# Antibody variants against an L7Ae-like protein

The target is the ribosome-associated L7Ae-like protein from Bacillota.

Target sequence (residues unprefixed): MVERLKSAKKKTVGTKQTIKAVEKGEAKVVFIARDAEKHIVAPLEKLCSERSIEVVYIDSMKQLGEICGIEVGAASAAIL

Starting antibody Fv (heavy chain H: and light chain L:, each numbered sequentially): VH: QITLKESGPTLVKPTQTLTLTCTVSGFSLTRYDVHWIRQPPGKALEWLGVIEGDGDKEYNAAFMSRLTITKDNSKNQVVLTMNNMDPVDTATYYCARTFYEDDDMDYWGQGTLVTVSS VL: DIQMTQSPSSLSASVGDRVTITCKASQDIYFILAWYQQKPGKAPKLLIYDAISRETGVPDRFSGSGYGTDFTFTISSLQPEDIATYFCQQDFSLPWTFGQGTKLEIK

Here is the predicted structure of the unmutated complex.
Amino acid sequence: MVERLKSAKKKTVGTKQTIKAVEKGEAKVVFIARDAEKHIVAPLEKLCSERSIEVVYIDSMKQLGEICGIEVGAASAAIL
Amino acid sequence: QITLKESGPTLVKPTQTLTLTCTVSGFSLTRYDVHWIRQPPGKALEWLGVIEGDGDKEYNAAFMSRLTITKDNSKNQVVLTMNNMDPVDTATYYCARTFYEDDDMDYWGQGTLVTVSS
Amino acid sequence: DIQMTQSPSSLSASVGDRVTITCKASQDIYFILAWYQQKPGKAPKLLIYDAISRETGVPDRFSGSGYGTDFTFTISSLQPEDIATYFCQQDFSLPWTFGQGTKLEIK
């Protein structure tokens, strides 16, 4: 699943954009960093559960940022 | 330095077509989205639409029948066209940018007042 | 469309006062709300994004809080240069919509 995110041409990076994509019904798979602050990602987790969207957990924000090809950490991301 | 500047006519007659140009500097139109927003005198701001870095567009449904947004990436220009202008369309028109991943309008043009009257 | 309702419409306060403005969304927008300052004849200036985050260069006296539908903007100690209209904006769902604004004056 990580390789699909890394190679995905259409994706979101960051919790705000990921929430929006899930709300629009555009997100196929959501990724959440295990060390992200709970109050930041909890709304996204709830929304994914309500919409039956697959969630994949990544060990850290640093690792998720690297997978997405950015030089900073990311709390969440999605394949569109 | 990042700038956006709106230009075009300041007076338009009812039924005419308005064309405004937003000229940008200091960033690429392929990496940033440009929004058009207007503010009628003494009233709340109204979002009109966006043209995204990849050329995709979204319009406010209230205006979409008469609104077109286009751009030329090489000329650093974004163009608003609004048909069938009416006196209620009198407003200050702004362009503003967002980075496509965060949707924060961090830089705005100075705005241009467009008056629609006979 | 998501309606944004601000309270109060206008407010008069003294230098040094704590000022509070509220914004209510017509549906859940999570934390996806911004606050702007607009001085007469000028473009809006972004102060707060994502409900609580200060934009670069914005003084510490400006803060935001809230989640869901109820949001608060606070100036902890009012300064003379803070005379402006303040308004909220949701960027959760298109079309983006704005509060009607709160005009702030110094007594």
């Amino acid at each position: 699943m990580v390789e699909r995110l890394k190679s995905a041409k259409k994706k979101t990076v960051g919790t705000k954009q990921t929430i929006k994509a899930v709300e629009k019904g555009e997100a196929k798979v959501v990724f959440i960093a295990r060390d992200a602050e709970k109050h930041i990602v909890a709304p996204l987790e709830k929304l994914c559960s309500e919409r039956s969207i697959e969630v994949v957990y990544i060990d850290s924000m640093k690792q998720l940022g690297e997978i997405c090809g950015i030089e900073v950490g990311a709390a969440s991301a999605a394949i569109l | 330095q990042i700038t956006l500047k709106e230009s075009g006519p300041t007076l338009v007659k009812p039924t005419q077509t308005l064309t405004l140009t937003c000229t940008v500097s200091g960033f690429s139109l392929t990496r940033y989205d440009v929004h058009w927003i207007r503010q009628p005198p003494g009233k709340a701001l109204e979002w009109l639409g966006v043209i995204e870095g990849d050329g995709d567009k979204e319009y406010n449904a209230a205006f979409m029948s008469r609104l077109t947004i286009t751009k030329d990436n090489s000329k650093n220009q974004v163009v608003l066209t609004m048909n069938n202008m009416d006196p209620v369309d009198t407003a200050t028109y702004y362009c503003a940018r967002t980075f496509y991943e965060d949707d924060d309008m961090d830089y705005w043009g100075q705005g241009t007042l467009v008056t629609v009257s006979s | 469309d998501i309606q944004m309702t601000q309270s109060p419409s206008s407010l008069s306060a003294s230098v040094g006062d704590r000022v509070t403005i509220t914004c209510k969304a017509s549906q859940d927008i999570y934390f996806i709300l911004a606050w702007y300052q607009q001085k007469p004849g000028k473009a809006p200036k972004l102060l707060i994004y994502d409900a609580i985050s200060r934009e670069t260069g914005v003084p510490d006296r400006f803060s935001g809080s809230g989640y869901g539908t109820d949001f608060t903007f606070t100036i902890s100690s009012l300064q003379p240069e803070d005379i402006a209209t303040y308004f909220c904006q949701q960027d959760f769902s298109l079309p983006w919509t704005f509060g009607q604004g709160t005009k702030l004056e110094i007594k």

Every structure and outcome here is a computed prediction, plausible but untested by experiment.

## Round 1

Q: What do phenylalanine in place of H:Tyr100, isoleucine in place of H:Glu101 and methionine in place of L:Ile32 do to the interaction?

A: They are predicted to tighten it, and this variant becomes the parent sequence. In CDR-H3, H:Phe100 trades a faint contact with Gln17 for packing against Ile70, while H:Ile101 gives up a backbone hydrogen bond to Gln17 and settles against Val13 and Ile70. Nearby, H:Phe99 reaches Val72, and H:Arg31 forms a salt bridge with Glu71. In CDR-L1, L:Met32 keeps contact with Lys16 and shifts from Lys20 to Ile19. Covering more hydrophobic surface probably helps, though no single substitution can take the credit.

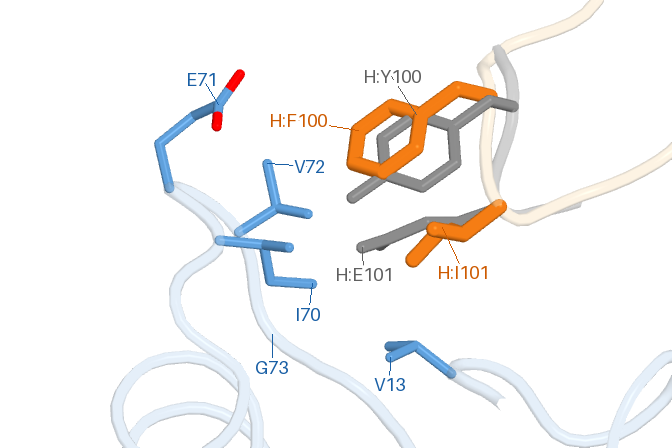
Isoleucine in place of H:Glu101 and phenylalanine in place of H:Tyr100 near Val13, Ile70 and Val72, with old side chains gray (overlaid on the new pose), new ones orange and target residues blue. The close-ups each come from a single predicted structure, whose polar contacts are dashed; the text follows the consensus of the predictions, so the two can differ.

## Round 2

Q: Does a variant with aspartate in place of H:Ile101 and tyrosine in place of L:Glu55 outperform the parent sequence?

A: No, it is predicted to bind less well and is dropped. H:Asp101 only grazes Val13 and loses Ile70, and H:Phe99 leaves Val72. Position L:55, in CDR-L2, makes no lasting contact in either form, so the likelier cause is a charge beside a hydrophobic patch.

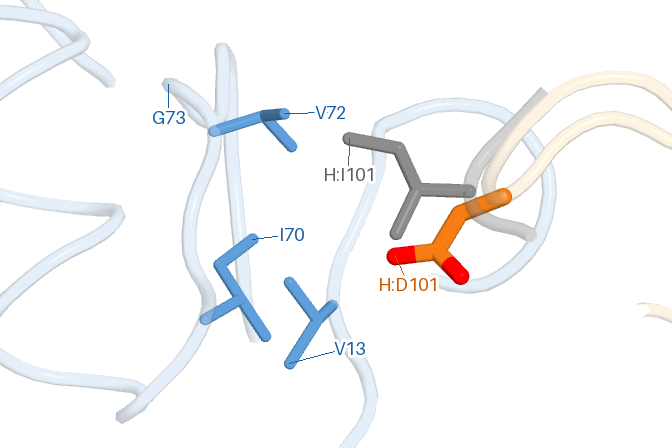
Aspartate in place of H:Ile101, near Val13, Ile70 and Val72.

## Round 3

Q: Does phenylalanine in place of H:Arg31 hurt or help binding?

A: Neither, by prediction, so the parent sequence stays. This CDR-H1 position loses its salt bridge to Glu71 and gains nothing steady in return. The bridge appears dispensable, as is common for charge pairs exposed to water.

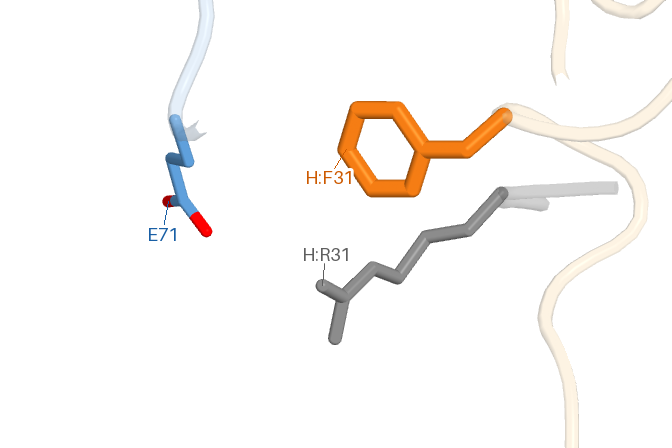
Phenylalanine in place of H:Arg31, shown with Glu71.

## Round 4

Q: How does the interaction respond to tryptophan in place of H:Gly53, aspartate in place of H:Phe100 and isoleucine in place of L:Met32?

A: The modelled interaction loosens, and none is kept. H:Asp100 loses Ile70, L:Ile32 turns from Ile19 back to Lys20, and the heavy chain's contacts with Glu71 and Val72 disappear. Position H:53, in CDR-H2, has no steady partner before or after. Lost hydrophobic packing may explain the result, though tryptophan could also strain its own loop.

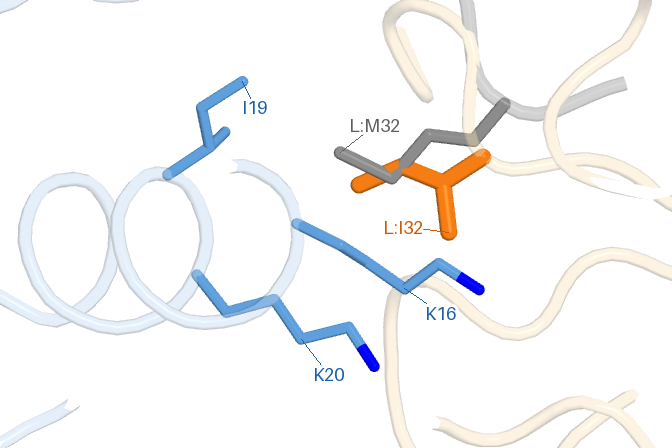
Isoleucine in place of L:Met32, near Lys16, Ile19 and Lys20.

## Round 5

Q: With only aspartate in place of H:Phe100 and isoleucine in place of L:Met32, does the variant outperform the parent sequence?

A: No, it also underperforms in predicted binding and is set aside. The same contacts with Ile70, Ile19, Glu71 and Val72 go, and H:Asp100 merely brushes Gln17. This pair is therefore costly even without the tryptophan, although the share of each remains unknown.

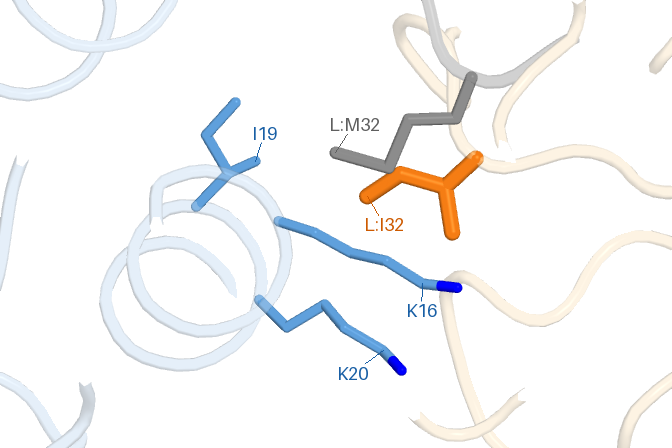
Lys16, Ile19 and Lys20 around isoleucine in place of L:Met32.

## Round 6

Q: Do leucine in place of H:Ile101, asparagine in place of L:Tyr30 and lysine in place of L:Asp91 hurt or help?

A: They hurt predicted binding badly and are discarded. The variant cannot be placed reliably on the target, so only the old contacts offer clues. H:Ile101 covers Val13 and Ile70, L:Tyr30 in CDR-L1 lies against Ile19 and hydrogen-bonds to Glu23, and L:Asp91 in CDR-L3 forms a salt bridge with Lys16. Lysine at L:91 could repel Lys16, while asparagine offers less packing surface than a ring.

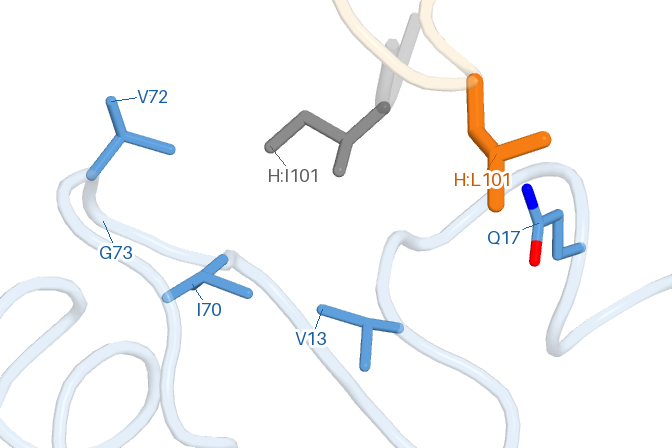
Leucine in place of H:Ile101, overlaid on the earlier pose near Val13, Gln17 and Ile70.

## Round 7

Q: What does arginine in place of L:Tyr30 do to the interaction?

A: It is predicted to loosen it greatly, so tyrosine stays. Arginine might seem a natural partner for Glu23, yet no dependable binding arrangement emerges. Tyrosine also rests against Ile19, and a flexible, charged side chain is probably a poor replacement for its flat ring.

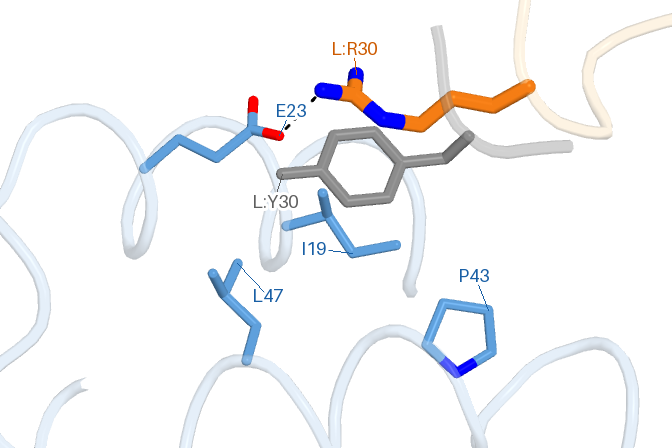
Arginine in place of L:Tyr30, with Ile19, Glu23, Pro43 and Leu47.

## Round 8

Q: Does a variant with serine in place of H:Asp103 and phenylalanine in place of L:Tyr30 outperform the parent sequence?

A: No, the two are expected to bind alike, and the parent sequence stands. In CDR-H3, H:Ser103 hydrogen-bonds to Lys16 where aspartate simply leans on it. L:Phe30 loses the hydrogen bond to Glu23 but still touches Ile19 and Glu23. Either both changes matter little or they offset each other.

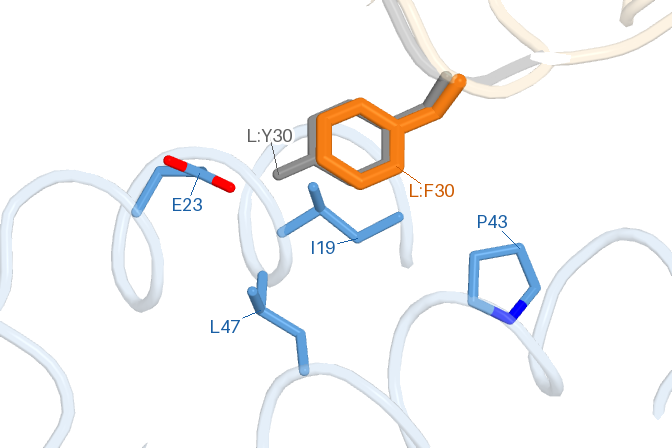
Phenylalanine in place of L:Tyr30, with Ile19, Glu23, Pro43 and Leu47.

## Round 9

Q: On its own, does phenylalanine in place of L:Tyr30 hurt or help?

A: Neither: computed binding is about the same, and tyrosine is retained. Again the packing survives without the bond to Glu23, suggesting that the ring matters more than its hydroxyl. The serine in round 8 was therefore probably close to neutral too.

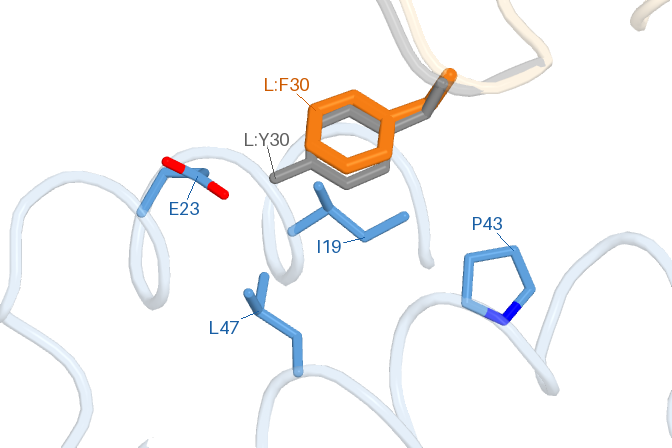
Ile19, Glu23, Pro43 and Leu47 around phenylalanine in place of L:Tyr30.

## Round 10

Q: What happens to the interaction with glutamine in place of H:Arg31, leucine in place of H:Phe100 and tryptophan in place of L:Asp91?

A: It loosens sharply in the prediction, and all three are dropped. The original residues contact Glu71, Ile70 and Lys16 respectively, but the new complex is too uncertain to read. As in round 6, L:Asp91 is replaced, which hints that its salt bridge matters, though neither round isolates it.

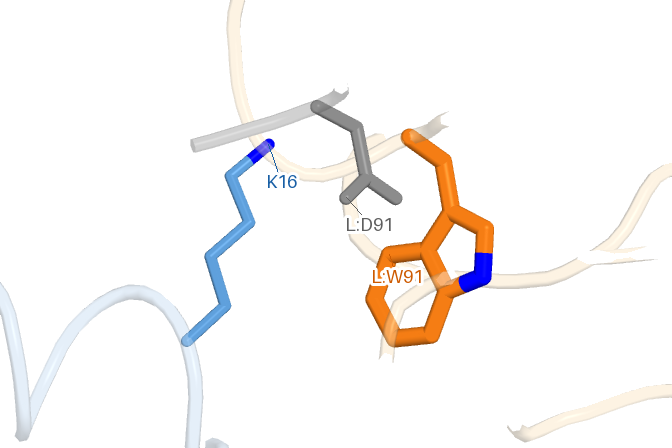
Tryptophan in place of L:Asp91, shown with Lys16.

## Round 11

Q: Does a variant with tyrosine in place of L:Phe92 outperform the parent sequence?

A: Yes, it is predicted to bind better and becomes the parent sequence. This CDR-L3 residue keeps its backbone hydrogen bond to Lys20, and now lies against Glu23 and hydrogen-bonds to it. The added hydroxyl is the only chemical difference, and it seems well placed to donate to the carboxylate, outweighing a lost backbone bond between L:Asp91 and Lys20.

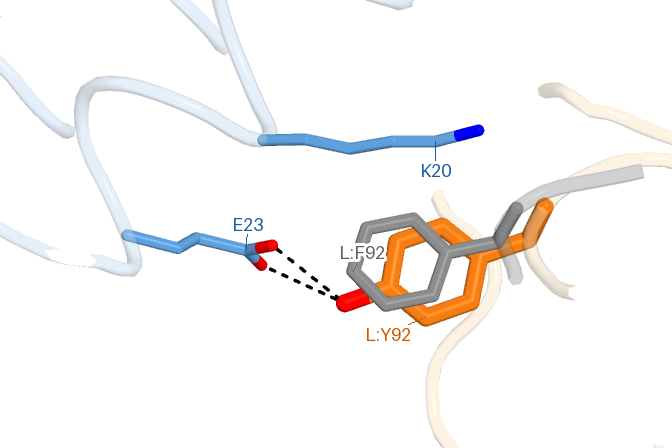
Tyrosine in place of L:Phe92, beside Lys20 and Glu23.

## Round 12

Q: Does tyrosine in place of H:Phe100 hurt or help?

A: It does neither to modelled binding, so phenylalanine remains. Both rings sit against Ile70, and the hydroxyl adds no new contact. Since this reverses part of round 1, that gain may owe more to H:Ile101, L:Met32 or both.

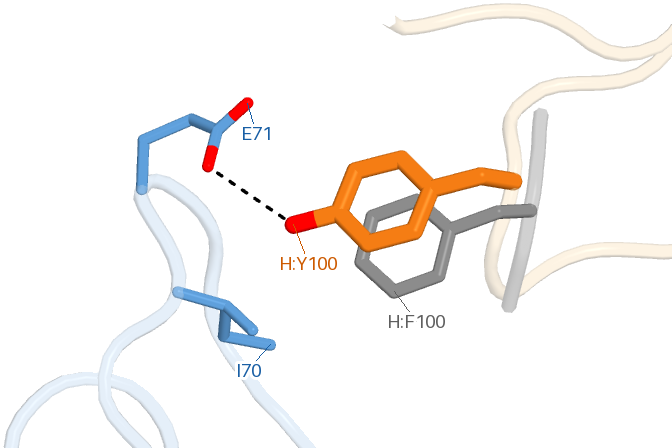
Tyrosine in place of H:Phe100, near Ile70 and Glu71.

## Round 13

Q: What does histidine in place of L:Phe31 do to the interaction?

A: It loosens the predicted interaction severely and is rejected. In CDR-L1, L:Phe31 spans neighbouring target helices, touching Lys16 and Ile19 on one and Ile40 and Pro43 on the other. Histidine keeps only Ile40, and L:Asp50 loses its backbone hydrogen bond to His39. The smaller, more polar ring apparently fills this largely nonpolar site poorly.

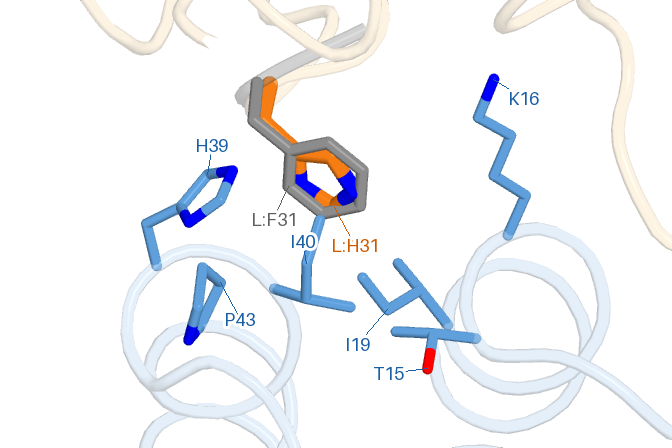
Histidine in place of L:Phe31, among Lys16, Ile19, Ile40 and Pro43.

## Round 14

Q: With tryptophan in place of L:Tyr30, does the antibody outperform the parent sequence?

A: No, it is predicted to underperform, and tyrosine stays. Both residues touch Ile19, Glu23, Pro43 and Leu47 and hydrogen-bond to Glu23, so the contacts do not explain the difference. The larger ring may simply fit less comfortably.

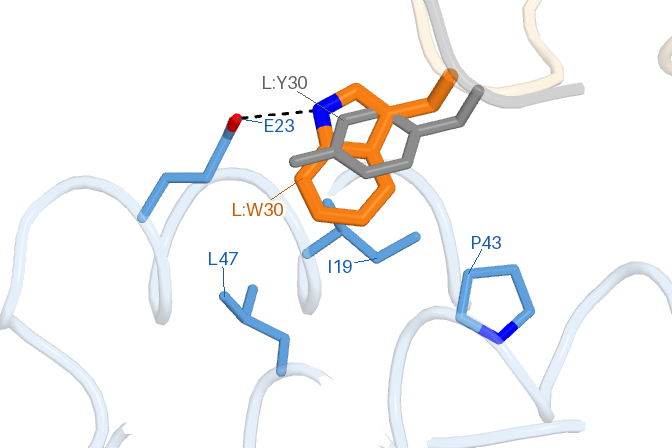
Tryptophan in place of L:Tyr30, against Ile19, Glu23, Pro43 and Leu47.

## Round 15

Q: Do histidine in place of L:Phe31 and tryptophan in place of L:Asp50 hurt or help?

A: They hurt computed binding greatly, and neither is kept. No trustworthy pose emerges. In the parent sequence, L:Asp50 of CDR-L2 forms a salt bridge with Lys16 and contacts His39 and Ile40, beside the site that L:Phe31 fills. Tryptophan cannot supply that charge, but histidine alone is already very damaging, so tryptophan's own effect is unclear.

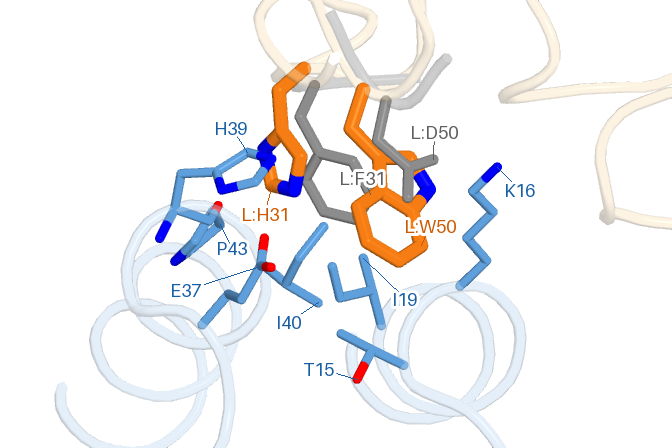
Histidine in place of L:Phe31 and tryptophan in place of L:Asp50, overlaid on the earlier pose near Lys16, His39 and Ile40.

## Round 16

Q: How does valine in place of L:Phe31 affect the interaction?

A: It is expected to loosen it drastically, so phenylalanine is retained. The antibody's position on the target becomes uncertain. Valine is hydrophobic but probably too short to reach from Ile19 across to Ile40 and Pro43. Together with histidine, it suggests that this site needs both size and nonpolar character.

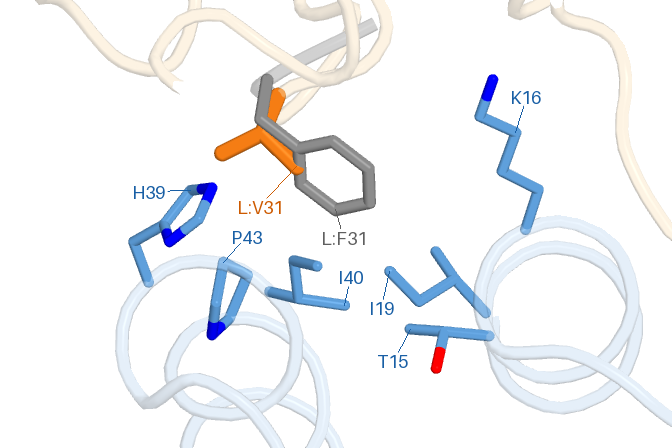
Valine in place of L:Phe31, with Lys16, Ile19, Ile40 and Pro43.

## Round 17

Q: Does a variant with isoleucine in place of H:Arg31 and leucine in place of H:Asp104 outperform the parent sequence?

A: Yes, it outperforms in predicted binding, and both substitutions carry forward. H:Ile31 gives up the salt bridge to Glu71, and H:Leu104 in CDR-H3 gives up the one to Lys16, which it now only skims. H:Asp102 gains a backbone hydrogen bond to Lys16 as H:Asp103 stops leaning on it. These contacts do not readily explain the gain. Perhaps removing an aspartate eases crowding among the negative charges around Lys16, but neither substitution is tested alone.

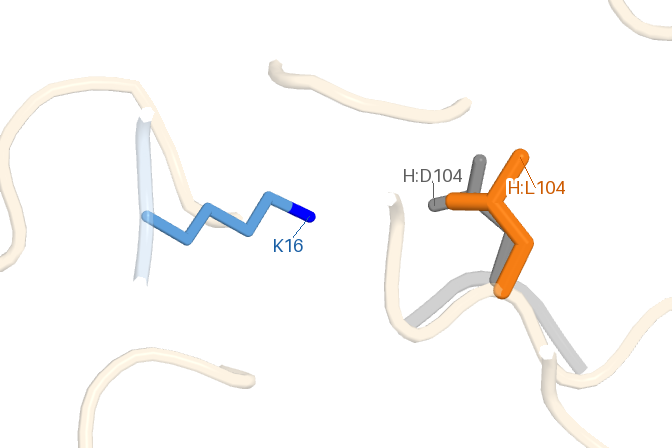
Leucine in place of H:Asp104, near Lys16.

## Round 18

Q: Do glutamine in place of H:Phe100, leucine in place of H:Ile101 and phenylalanine in place of L:Tyr92 hurt or help?

A: They hurt predicted binding a great deal and are dropped. H:Gln100 loses light contacts with Val13 and Ile70, although H:Leu101 keeps Ile70 and adds Val13. L:Phe92 lacks the hydrogen bond to Glu23. Elsewhere, L:Tyr30 slips off Pro43 and Leu47, and L:Phe31 off Pro43. Undoing round 11 probably contributes, but the heavy-chain changes may share the blame.

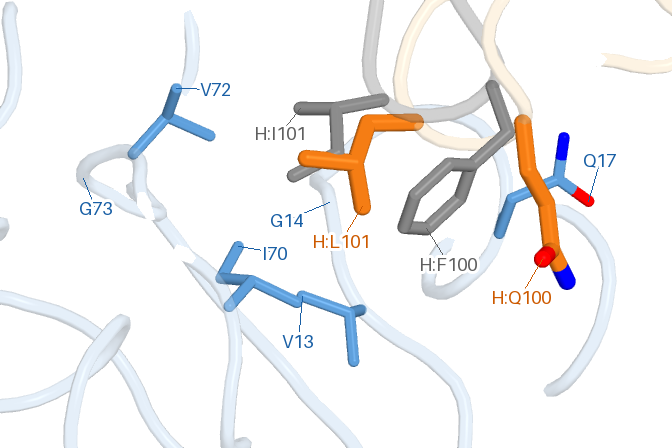
Leucine in place of H:Ile101 and glutamine in place of H:Phe100, near Val13, Gln17 and Ile70.

## What the target wants from a binder

The best design is the round 17 variant, predicted to bind far better than the start. It carries H:Ile31, H:Phe100, H:Ile101, H:Leu104, L:Met32 and L:Tyr92.

Final sequence: VH: QITLKESGPTLVKPTQTLTLTCTVSGFSLTIYDVHWIRQPPGKALEWLGVIEGDGDKEYNAAFMSRLTITKDNSKNQVVLTMNNMDPVDTATYYCARTFFIDDLMDYWGQGTLVTVSS VL: DIQMTQSPSSLSASVGDRVTITCKASQDIYFMLAWYQQKPGKAPKLLIYDAISRETGVPDRFSGSGYGTDFTFTISSLQPEDIATYFCQQDYSLPWTFGQGTKLEIK

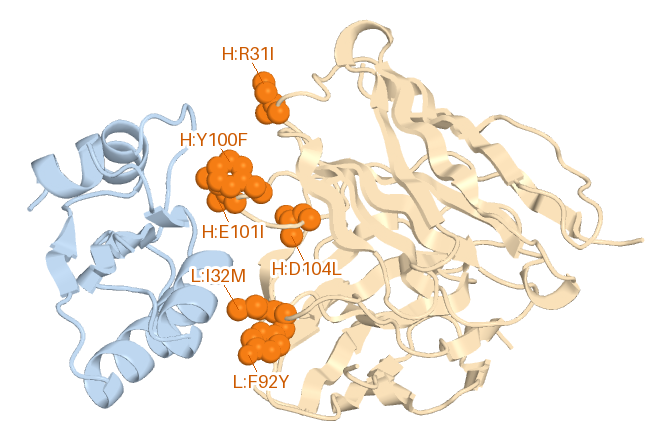
The whole final complex, with the target pale blue, the binder pale orange and side chains that differ from the start as orange spheres.

The predictions favor light-chain aromatic rings across the target's helices: phenylalanine at L:31, between Ile19, Ile40 and Pro43, and tyrosine or phenylalanine at L:30. Beside them, L:Met32 covers Lys16 and Ile19. At L:92 they favor tyrosine, which can hydrogen-bond to Glu23. L:Asp50 and L:Asp91 pair with Lys16 and look worth keeping, although each is only ever changed alongside other residues.

On the heavy chain, the predictions favor hydrophobic cover for Val13, Ile70 and Val72, supplied by H:Phe99, phenylalanine or tyrosine at H:100, and isoleucine at H:101. Salt bridges from H:31 and H:104 appear unnecessary.

They argue against histidine or valine at L:31, arginine or tryptophan at L:30 and, less certainly, aspartate at H:100 or H:101. Overall, the modelled target prefers well-fitted nonpolar surface, with polar groups reserved for particular partners such as Lys16 and Glu23.